# Side-chain chemistry at a minibinder interface with a Nostoc DNA methyltransferase

A protein surface that mixes hydrocarbon with charge poses a double problem: a binder must cover the nonpolar patches while leaving the charged groups either paired or in water. The site considered here, on a DNA N-6-adenine-methyltransferase from an unclassified Nostoc, sets leucine, isoleucine and proline among arginine, lysine and glutamate. The binder is a helical miniprotein of 74 residues. All structures and outcomes below are computed, so they are plausible predictions that no experiment has checked.

Target sequence: MTNAQHTMNSHEHYTPTSIIEMAREVLGDIDLDPCSSETANKIVQAKKYFTKECNGLRLGWCSEDREPLSVWCNPPGSQYIKPSLPMLFWQKLLREINRCNVTHAIFLAYSPDMVRQSRKTTGTSMLAFPVCQPDDRIVFLDGDLRPKTSPPHGNLVVYIPGVIDNTEGFKRVFSQLGYVKV

Starting binder: MEDMFDFLMRVLDIFEENPELFEKFKKFVEENDPEDEEALLKFAKENGIDVPESVIKGGQIAEVFAYVIYLLEN

Predicted starting complex, target first:
């Protein structure tokens, strides 16, 4: 019980509200969070969210009426799997973009290893898209939604256009956070 | 051509749609070596789960099924 609770809290990285609101400004609304939780959605407030990772990977990222959705994705950390769970969600996003199920998306790469592995495992680098490199480390929230004291290194916010391309909005909004390469 | 990701998604759908088969699979893994690629291939064939050539040649059957167990149990 204590170890499971401690492990869950120590591995949870909830995105701060300010970054979510930047994402919402770029995306218009956040229609789907495919790798979420009840706790995460208190902040993200997506119209639809999956809590089971199998559902986020296997189900379509569109509405029941097959309308395309805007996506915010902060993928789960992996326990021990190769390719890692973040790479499965990256690959799913690219597939859903190609299927025109996703209008556009923002994907959070919360470590340099995710960025490096994206090309190796999926063939498509995160750096092939507009990205924001934050000026400061993102201070994620813990399971109690309080700022964590040791922010992770090397975060990158990735914008993936689809049937909607708001690269200019992404650049304008996320330039508040750091350097944006388009 | 179906790759490892496509196969993983298809197996997840199969077991979501057939929970008795998933229970049979979990019992098989408990009773056998979960890393035994040939035994896993035999299980798949006997139960109508076609394994793509790319996954067989890549030795990725055990990896896919480990993902399946993790994803359906969590």
């Amino acid at each position: 019980m204590t170890n499971a609770q401690h492990t869950m809290n120590s591995h949870e990285h909830y995105t701060p509200t300010s970054i979510i609101e930047m994402a919402r400004e770029v995306l218009g609304d956040i229609d789907l969070d495919p790798c979420s939780s009840e706790t995460a959605n208190k902040i993200v407030q997506a119209k639809k969210y999956f809590t089971k990772e199998c559902n986020g990977l296997r189900l379509g990222w569109c509405s029941e009426d097959r309308e395309p959705l805007s996506v915010w994705c902060n993928p789960p950390g992996s326990q021990y799997i190769k390719p890692s769970l973040p790479m499965l969600f990256w690959q799913k996003l690219l597939r859903e973009i190609n299927r025109c199920n996703v209008t556009h998306a923002i994907f959070l790469a919360y470590s340099p290893d995710m960025v490096r592995q994206s090309r190796k495992t999926t063939g498509t680098s995160m750096l092939a898209f507009p990205v924001c490199q934050p000026d400061d480390r993102i201070v994620f929230l813990d399971g109690d939604l309080r700022p964590k004291t040791s922010p992770p290194h090397g975060n990158l916010v990735v914008y993936i256009p689809g049937v909607i391309d708001n690269t200019e909005g992404f650049k304008r909004v996320f330039s508040q956070l750091g350097y944006v390469k388009v | 051509m179906e790759d490892m990701f496509d196969f993983l998604m298809r197996v997840l759908d199969i077991f979501e749609e057939n929970p008795e088969l998933f229970e049979k699979f979990k019992k098989f893994v408990e009773e056998n070596d979960p890393e035994d690629e040939e035994a896993l291939l035999k299980f798949a064939k006997e139960n109508g789960i076609d394994v793509p050539e790319s996954v067989i040649k890549g030795g990725q059957i055990a990896e896919v099924f480990a993902y399946v167990i993790y994803l359906l149990e969590n």

The binder meets the target mainly through its helices 1 and 5. Helix 1 runs past the target's L88, R95, L57 and R58, while helix 5 lies against the target's I81–S84 loop and its helical residues E53, C54 and L85. Every substitution is made in the binder, and each mutant is compared with its parent, the best design up to that point.

## The patch around L88 and R95, and the helix 5 contacts

F5L sharply decreases predicted affinity. In the parent, this helix 1 phenylalanine rests against the target's L88, Q91, K92 and R95, whose carbon chains offer a broad surface for a flat ring. Leucine is smaller and probably covers less of it, although the mutant cannot be placed reliably enough to show what is lost.

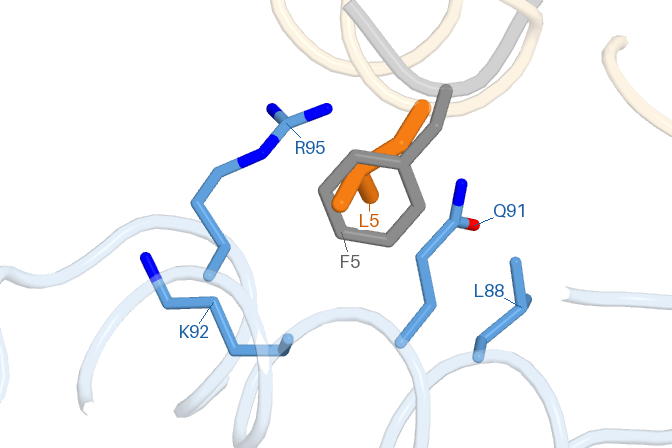
F5L beside target L88, Q91, K92 and R95, with the old side chain in gray, the new one in orange and target residues in blue. Only one of the repeated predictions is pictured each time, with dashes for its possible hydrogen bonds; the text follows the consensus of the predictions, so the two can differ.

E63G is predicted to weaken binding greatly. The helix 5 glutamate lies against P83 in the target loop. Glycine removes that side chain and makes a helix more flexible, and either effect could matter in this parent; the model settles on no dependable arrangement of the complex.

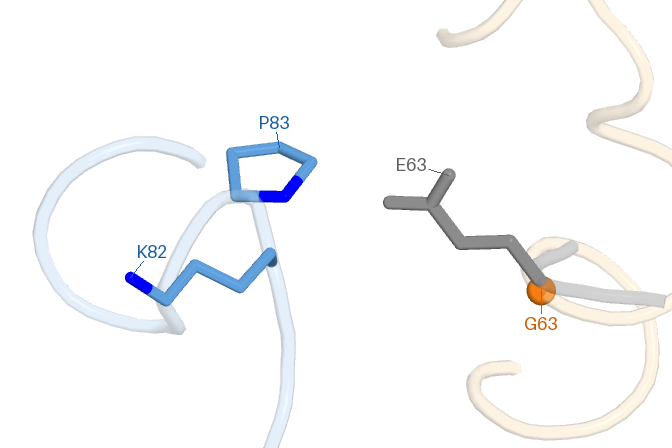
E63G, laid onto the parent's pose, near target K82 and P83.

With F5W, predicted affinity falls steeply, and the binder's position becomes uncertain. Tryptophan is aromatic, like the phenylalanine it replaces, but its fused rings may be too wide for the space between the target's L88 and R95. Together with F5L, this suggests that shape matters here as well as hydrophobicity.

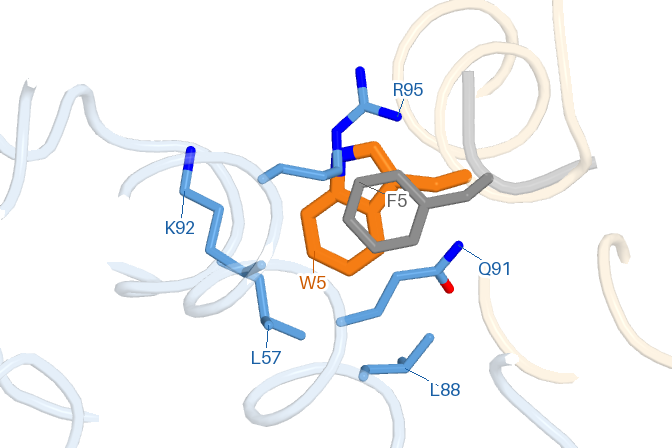
F5W among target L57, L88, Q91, K92 and R95.

L71N also brings a large decrease in predicted affinity. The binder's L71, on helix 5, covers target E53, C54 and L57. No trustworthy complex emerges for the mutant, but an amide would plausibly suit this largely nonpolar contact poorly, since it must shed water without being assured of new hydrogen bonds.

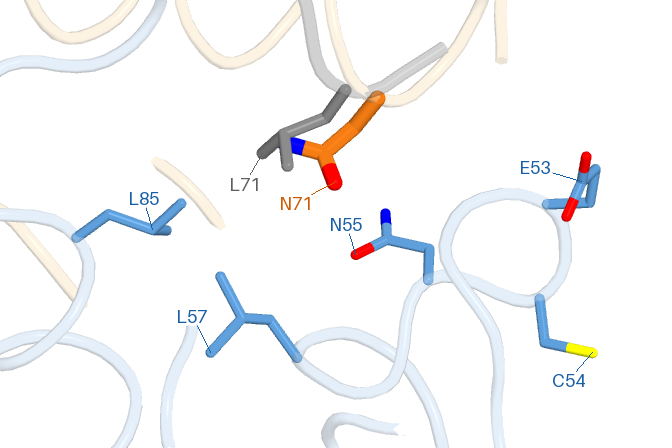
L71N with target E53, C54, N55, L57 and L85.

D3L is predicted to weaken binding severely. D3, in the loop before helix 1, forms a salt bridge with the target's R95, which leucine cannot do. Loss of the charge pair is the simplest explanation, though the mutant's geometry is too uncertain to confirm it.

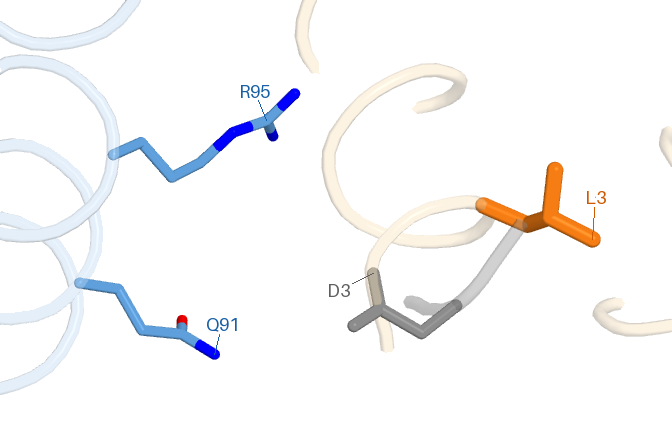
D3L near target Q91 and R95.

## The C54 and R58 flank, and the ring beside K92

E16P + Y70F + L72I decreases predicted affinity and leaves the binding mode unresolved. In the parent, E16 leans on target R58, Y70 hydrogen-bonds to target E53 while touching Q79, I81 and L85, and L72 meets target C54. Proline can disrupt helix 1, phenylalanine lacks the hydrogen-bonding hydroxyl, and the β-branched isoleucine is less suited to a helix than leucine. Their separate costs cannot be distinguished.

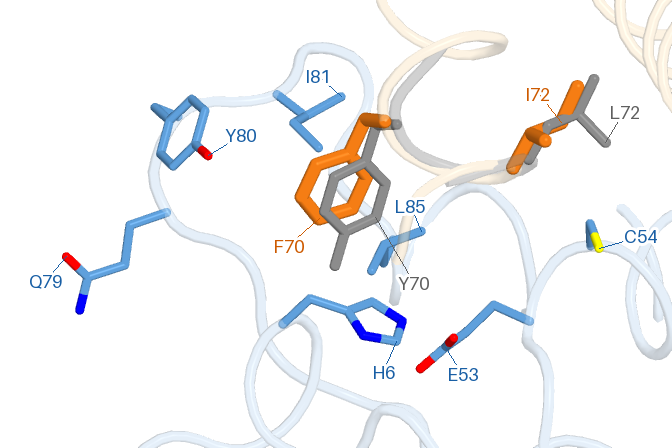
Y70F and L72I with target residues including E53, C54, Q79, I81 and L85.

L72M leaves predicted affinity essentially unchanged. The leucine's contact with target C54 disappears, and methionine finds no lasting partner, which suggests that this contact contributes little. The parent keeps L72.

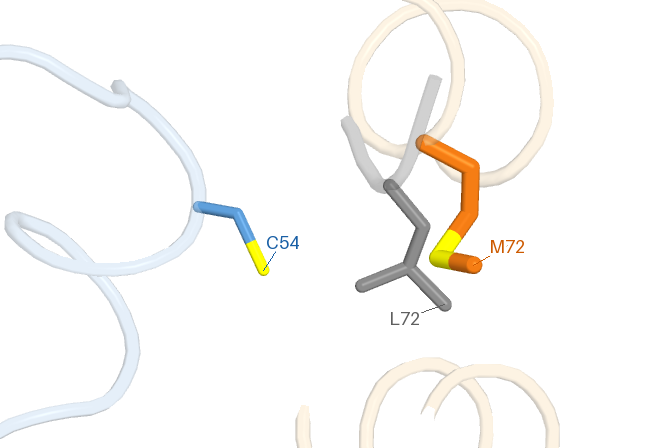
L72M beside target C54.

E16G is predicted to weaken binding, and the resulting complex is poorly defined. Glycine has nothing to lay against the target's R58 and may also loosen helix 1. Both mutants so far at this position introduce residues unfavorable to a helix, so neither shows that the negative charge is needed.

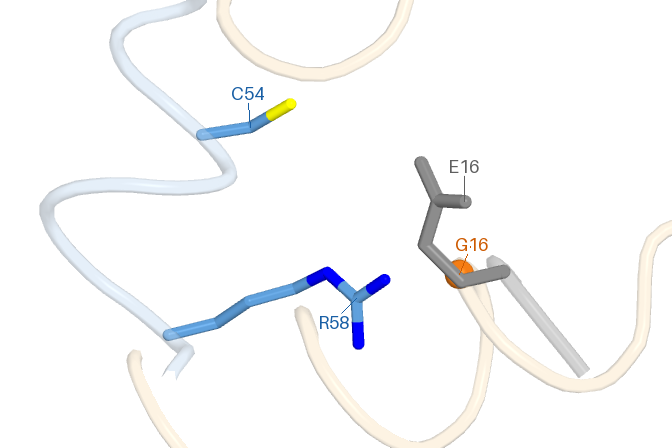
E16G near target C54 and R58.

F5Y makes no appreciable difference to predicted affinity. Tyrosine retains the contacts with target L88, Q91, K92 and R95. A single six-membered ring evidently fits, and the added hydroxyl seems to be tolerated without benefit. F5 stays in the parent.

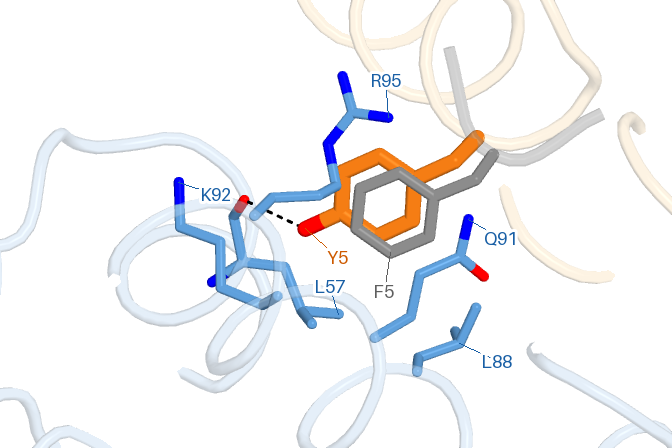
F5Y among target L57, L88, Q91, K92 and R95.

## The I81–S84 loop and the face of helix 1

Y67M increases predicted affinity. The helix 5 tyrosine touches target I81, K82, P83 and L88 and hydrogen-bonds to the backbone of P83. Methionine gives up that bond and the K82 contact, keeps the others, and reaches L85. A flexible nonpolar chain probably conforms to this cluster of aliphatic residues better than a rigid ring does, enough to outweigh the lost hydrogen bond. This mutant becomes the parent.

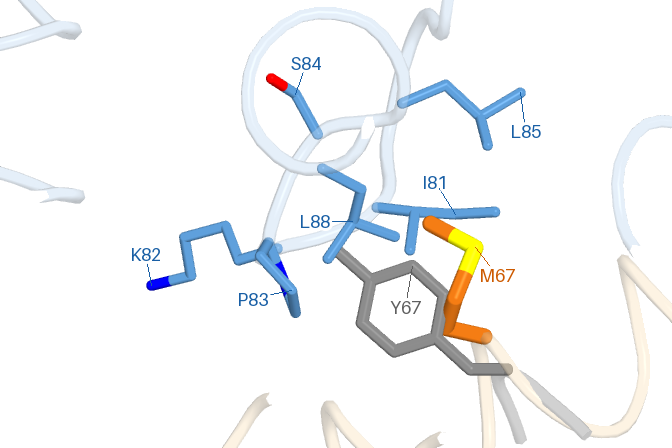
Y67M against target I81, K82, P83, S84, L85 and L88.

M9Y + D13K + E63L causes predicted affinity to drop sharply, with no credible placement of the binder. The parent's M9 lies on target L57 and R58, D13 forms a salt bridge with R58, and E63 now touches target K82 as well as P83. Lysine at 13 replaces attraction to the arginine with likely repulsion, tyrosine at 9 may crowd its neighbors, and leucine at 63 removes an acid from beside a lysine. Any of these could contribute.

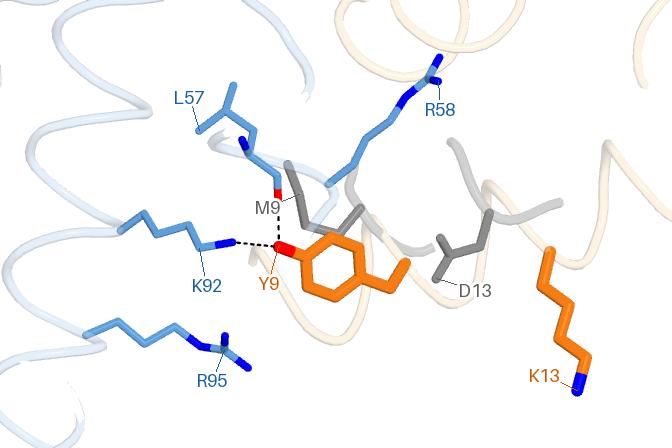
M9Y and D13K with target L57, R58, K92 and R95.

F5L + E16L + E63G is predicted to strengthen binding, and all three substitutions pass into the new parent. L16 rests on target R58, which E16 had only grazed in the preceding parent, plausibly by covering the arginine's hydrocarbon stem. L5 keeps target Q91, K92 and R95 but loses L88, and G63 merely brushes the target loop at I81–P83. Elsewhere, the binder's D3 gains a hydrogen bond to Q91, its M4 reaches L88 and its L12 reaches C54, while its L71 loses L57.

F5L and E63G were each strongly unfavorable in the starting design, so their effects apparently depend on context, which now includes M67 and L16. E16L is an attractive explanation for the gain, but it is not tested alone.

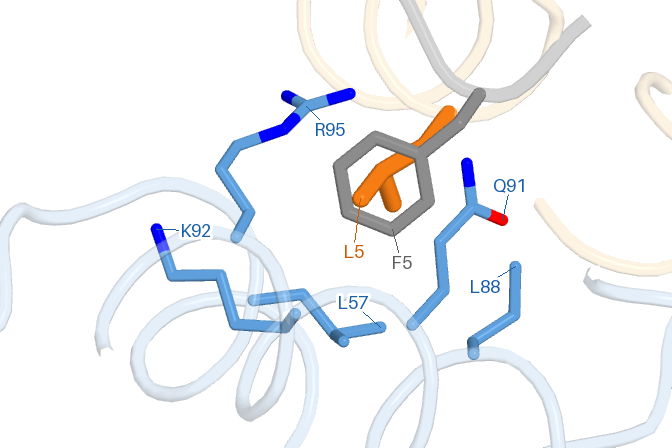
The F5L substitution of this mutant among target L57, L88, Q91, K92 and R95.

## The surface from C54 to R95

V68T decreases predicted affinity. Neither valine nor threonine at this helix 5 position keeps a stable contact with the target, so the contacts do not explain the result. Replacing a methyl with a hydroxyl may disturb the binder's own packing.

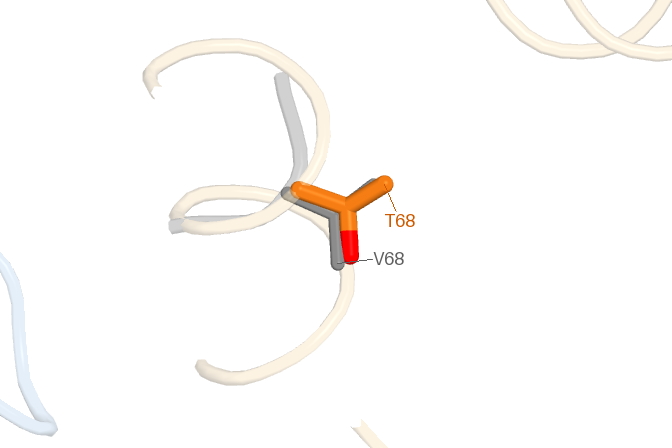
V68T, with no target residue close enough to be drawn.

M9F is predicted to weaken binding drastically, and the model no longer positions the binder with confidence. Methionine can bend to follow the target's L57 and R58, whereas a phenyl ring is broad and rigid. A poor steric fit would be consistent with the earlier mutant containing M9Y as well.

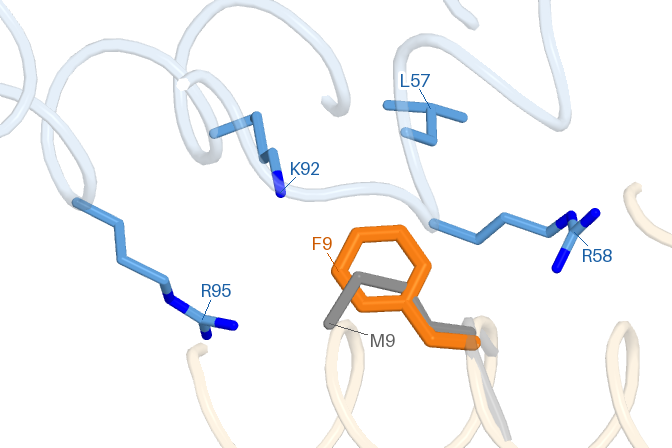
M9F, laid onto the parent's pose, with target L57, R58, K92 and R95.

For D3A + M67I + L71Y, the decrease in predicted affinity is large and the complex is ill-defined. Alanine removes D3's salt bridge to target R95 and its hydrogen bond to Q91. Isoleucine is shorter and stiffer than M67, which in this parent spans target I81, S84, L85 and L88. Tyrosine adds bulk where L71 meets target E53, C54 and L85. Each is a plausible liability, and none can be singled out.

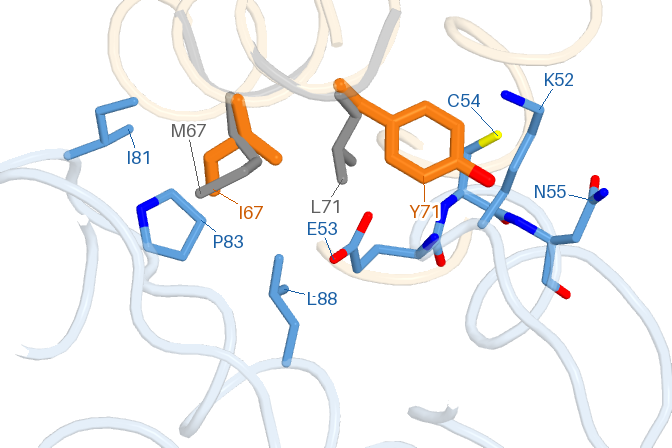
M67I and L71Y, laid onto the parent's pose, with target residues including E53, C54, I81, P83 and L88.

L12F lowers predicted affinity. Phenylalanine touches target C54 and R58 just as the helix 1 leucine does, but neighboring contacts suffer: the binder's L16 loses R58, and its L71 loses C54 and L85. The larger ring appears to hold its own place at the expense of the packing around it.

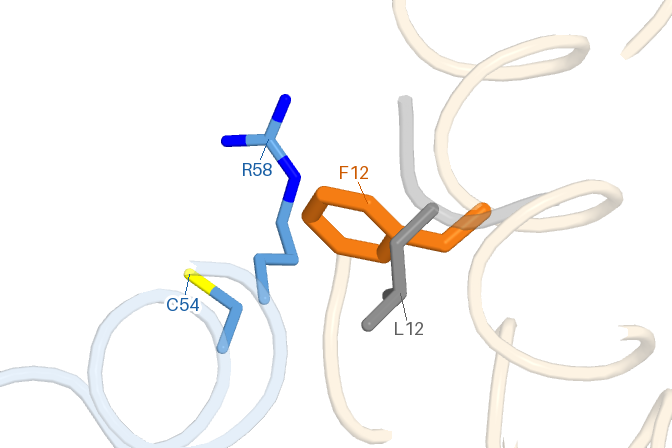
L12F beside target C54 and R58.

L5F + D6N + M9G is predicted to weaken binding greatly and yields no reliable structure for the complex. The ring returns to position 5, where leucine touches target Q91, K92 and R95. At the same time, asparagine neutralizes the salt bridge between D6 and target R95, and glycine removes M9's cover of target L57 and R58 while probably destabilizing helix 1. This mutant alone cannot apportion the loss.

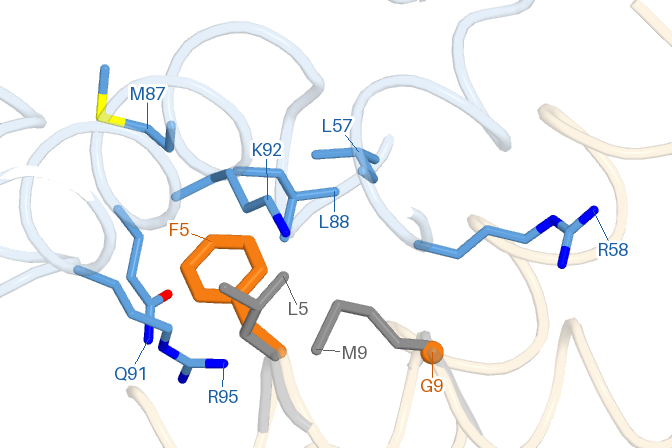
L5F and M9G, laid onto the parent's pose, with target residues including L57, R58, L88, K92 and R95.

L5F on its own increases predicted affinity and is retained. The ring recovers target L88 while keeping Q91, K92 and R95, and the binder's L71 regains L57. The contacts of binder D3 with Q91, M4 with L88 and L12 with C54 disappear, so they may have been adjustments to the smaller leucine. Phenylalanine thus outperforms leucine in both backgrounds, and the preceding mutant's loss points to D6N, M9G or both.

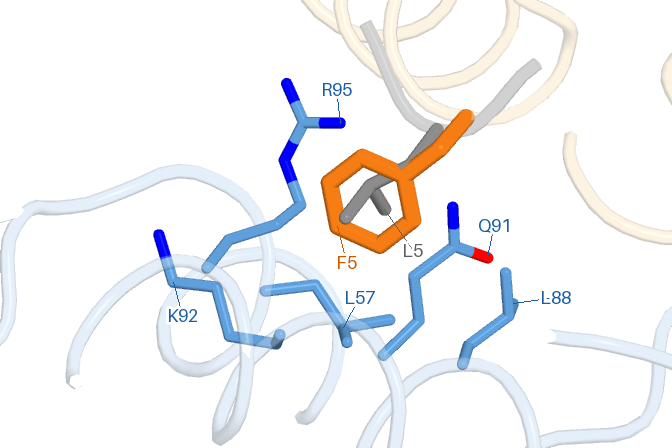
L5F among target L57, L88, Q91, K92 and R95.

## The interface as a whole

The best design carries E16L + E63G + Y67M relative to the start. Its predicted affinity is much higher than that of the starting binder, and its interface is modelled with confidence.

Final binder: MEDMFDFLMRVLDIFLENPELFEKFKKFVEENDPEDEEALLKFAKENGIDVPESVIKGGQIAGVFAMVIYLLEN

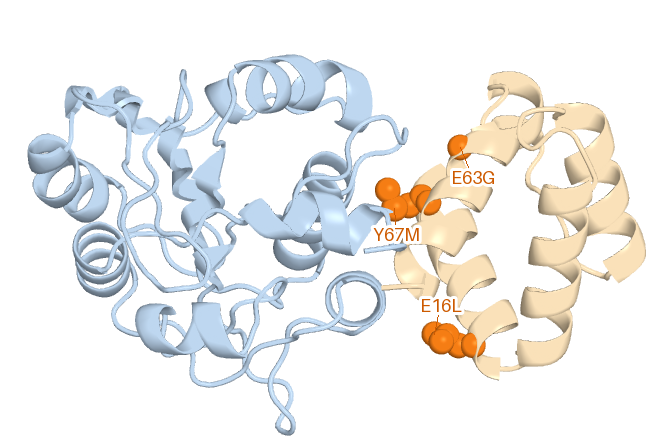
The final complex, with the target in pale blue, the binder in pale orange and the side chains that differ from the start as orange spheres.

The predictions favor closely fitted nonpolar side chains bordered by acids that meet the target's arginines. On helix 1, position 5 calls for a single aromatic ring, phenylalanine or the comparable tyrosine, against target L88, Q91, K92 and R95. The binder's M9, L12 and L16 supply aliphatic cover for target R58, with M9 also reaching L57. Aspartates at 3 and 6 pair with target R95, and the one at 13 with R58, although only D3 is tested individually.

On helix 5, the favored residues are a flexible methionine at 67, against target I81, S84, L85 and L88, and leucine at 71, against target E53, C54, L57 and L85. The binder's Y70 lies on target M8, I81 and L85, without its original hydrogen bond to E53. Position 72 tolerates methionine, whereas glycine at 63 is supported only in the company of M67 and L16.

The predictions argue against leucine or tryptophan at 5, aromatic rings at 9 and 12, glycine and probably proline at 16, polar replacements at 68 and 71, and removing the acids that face R95 and R58. On this surface they favor side chains that fit the available space over those that simply add hydrophobic bulk.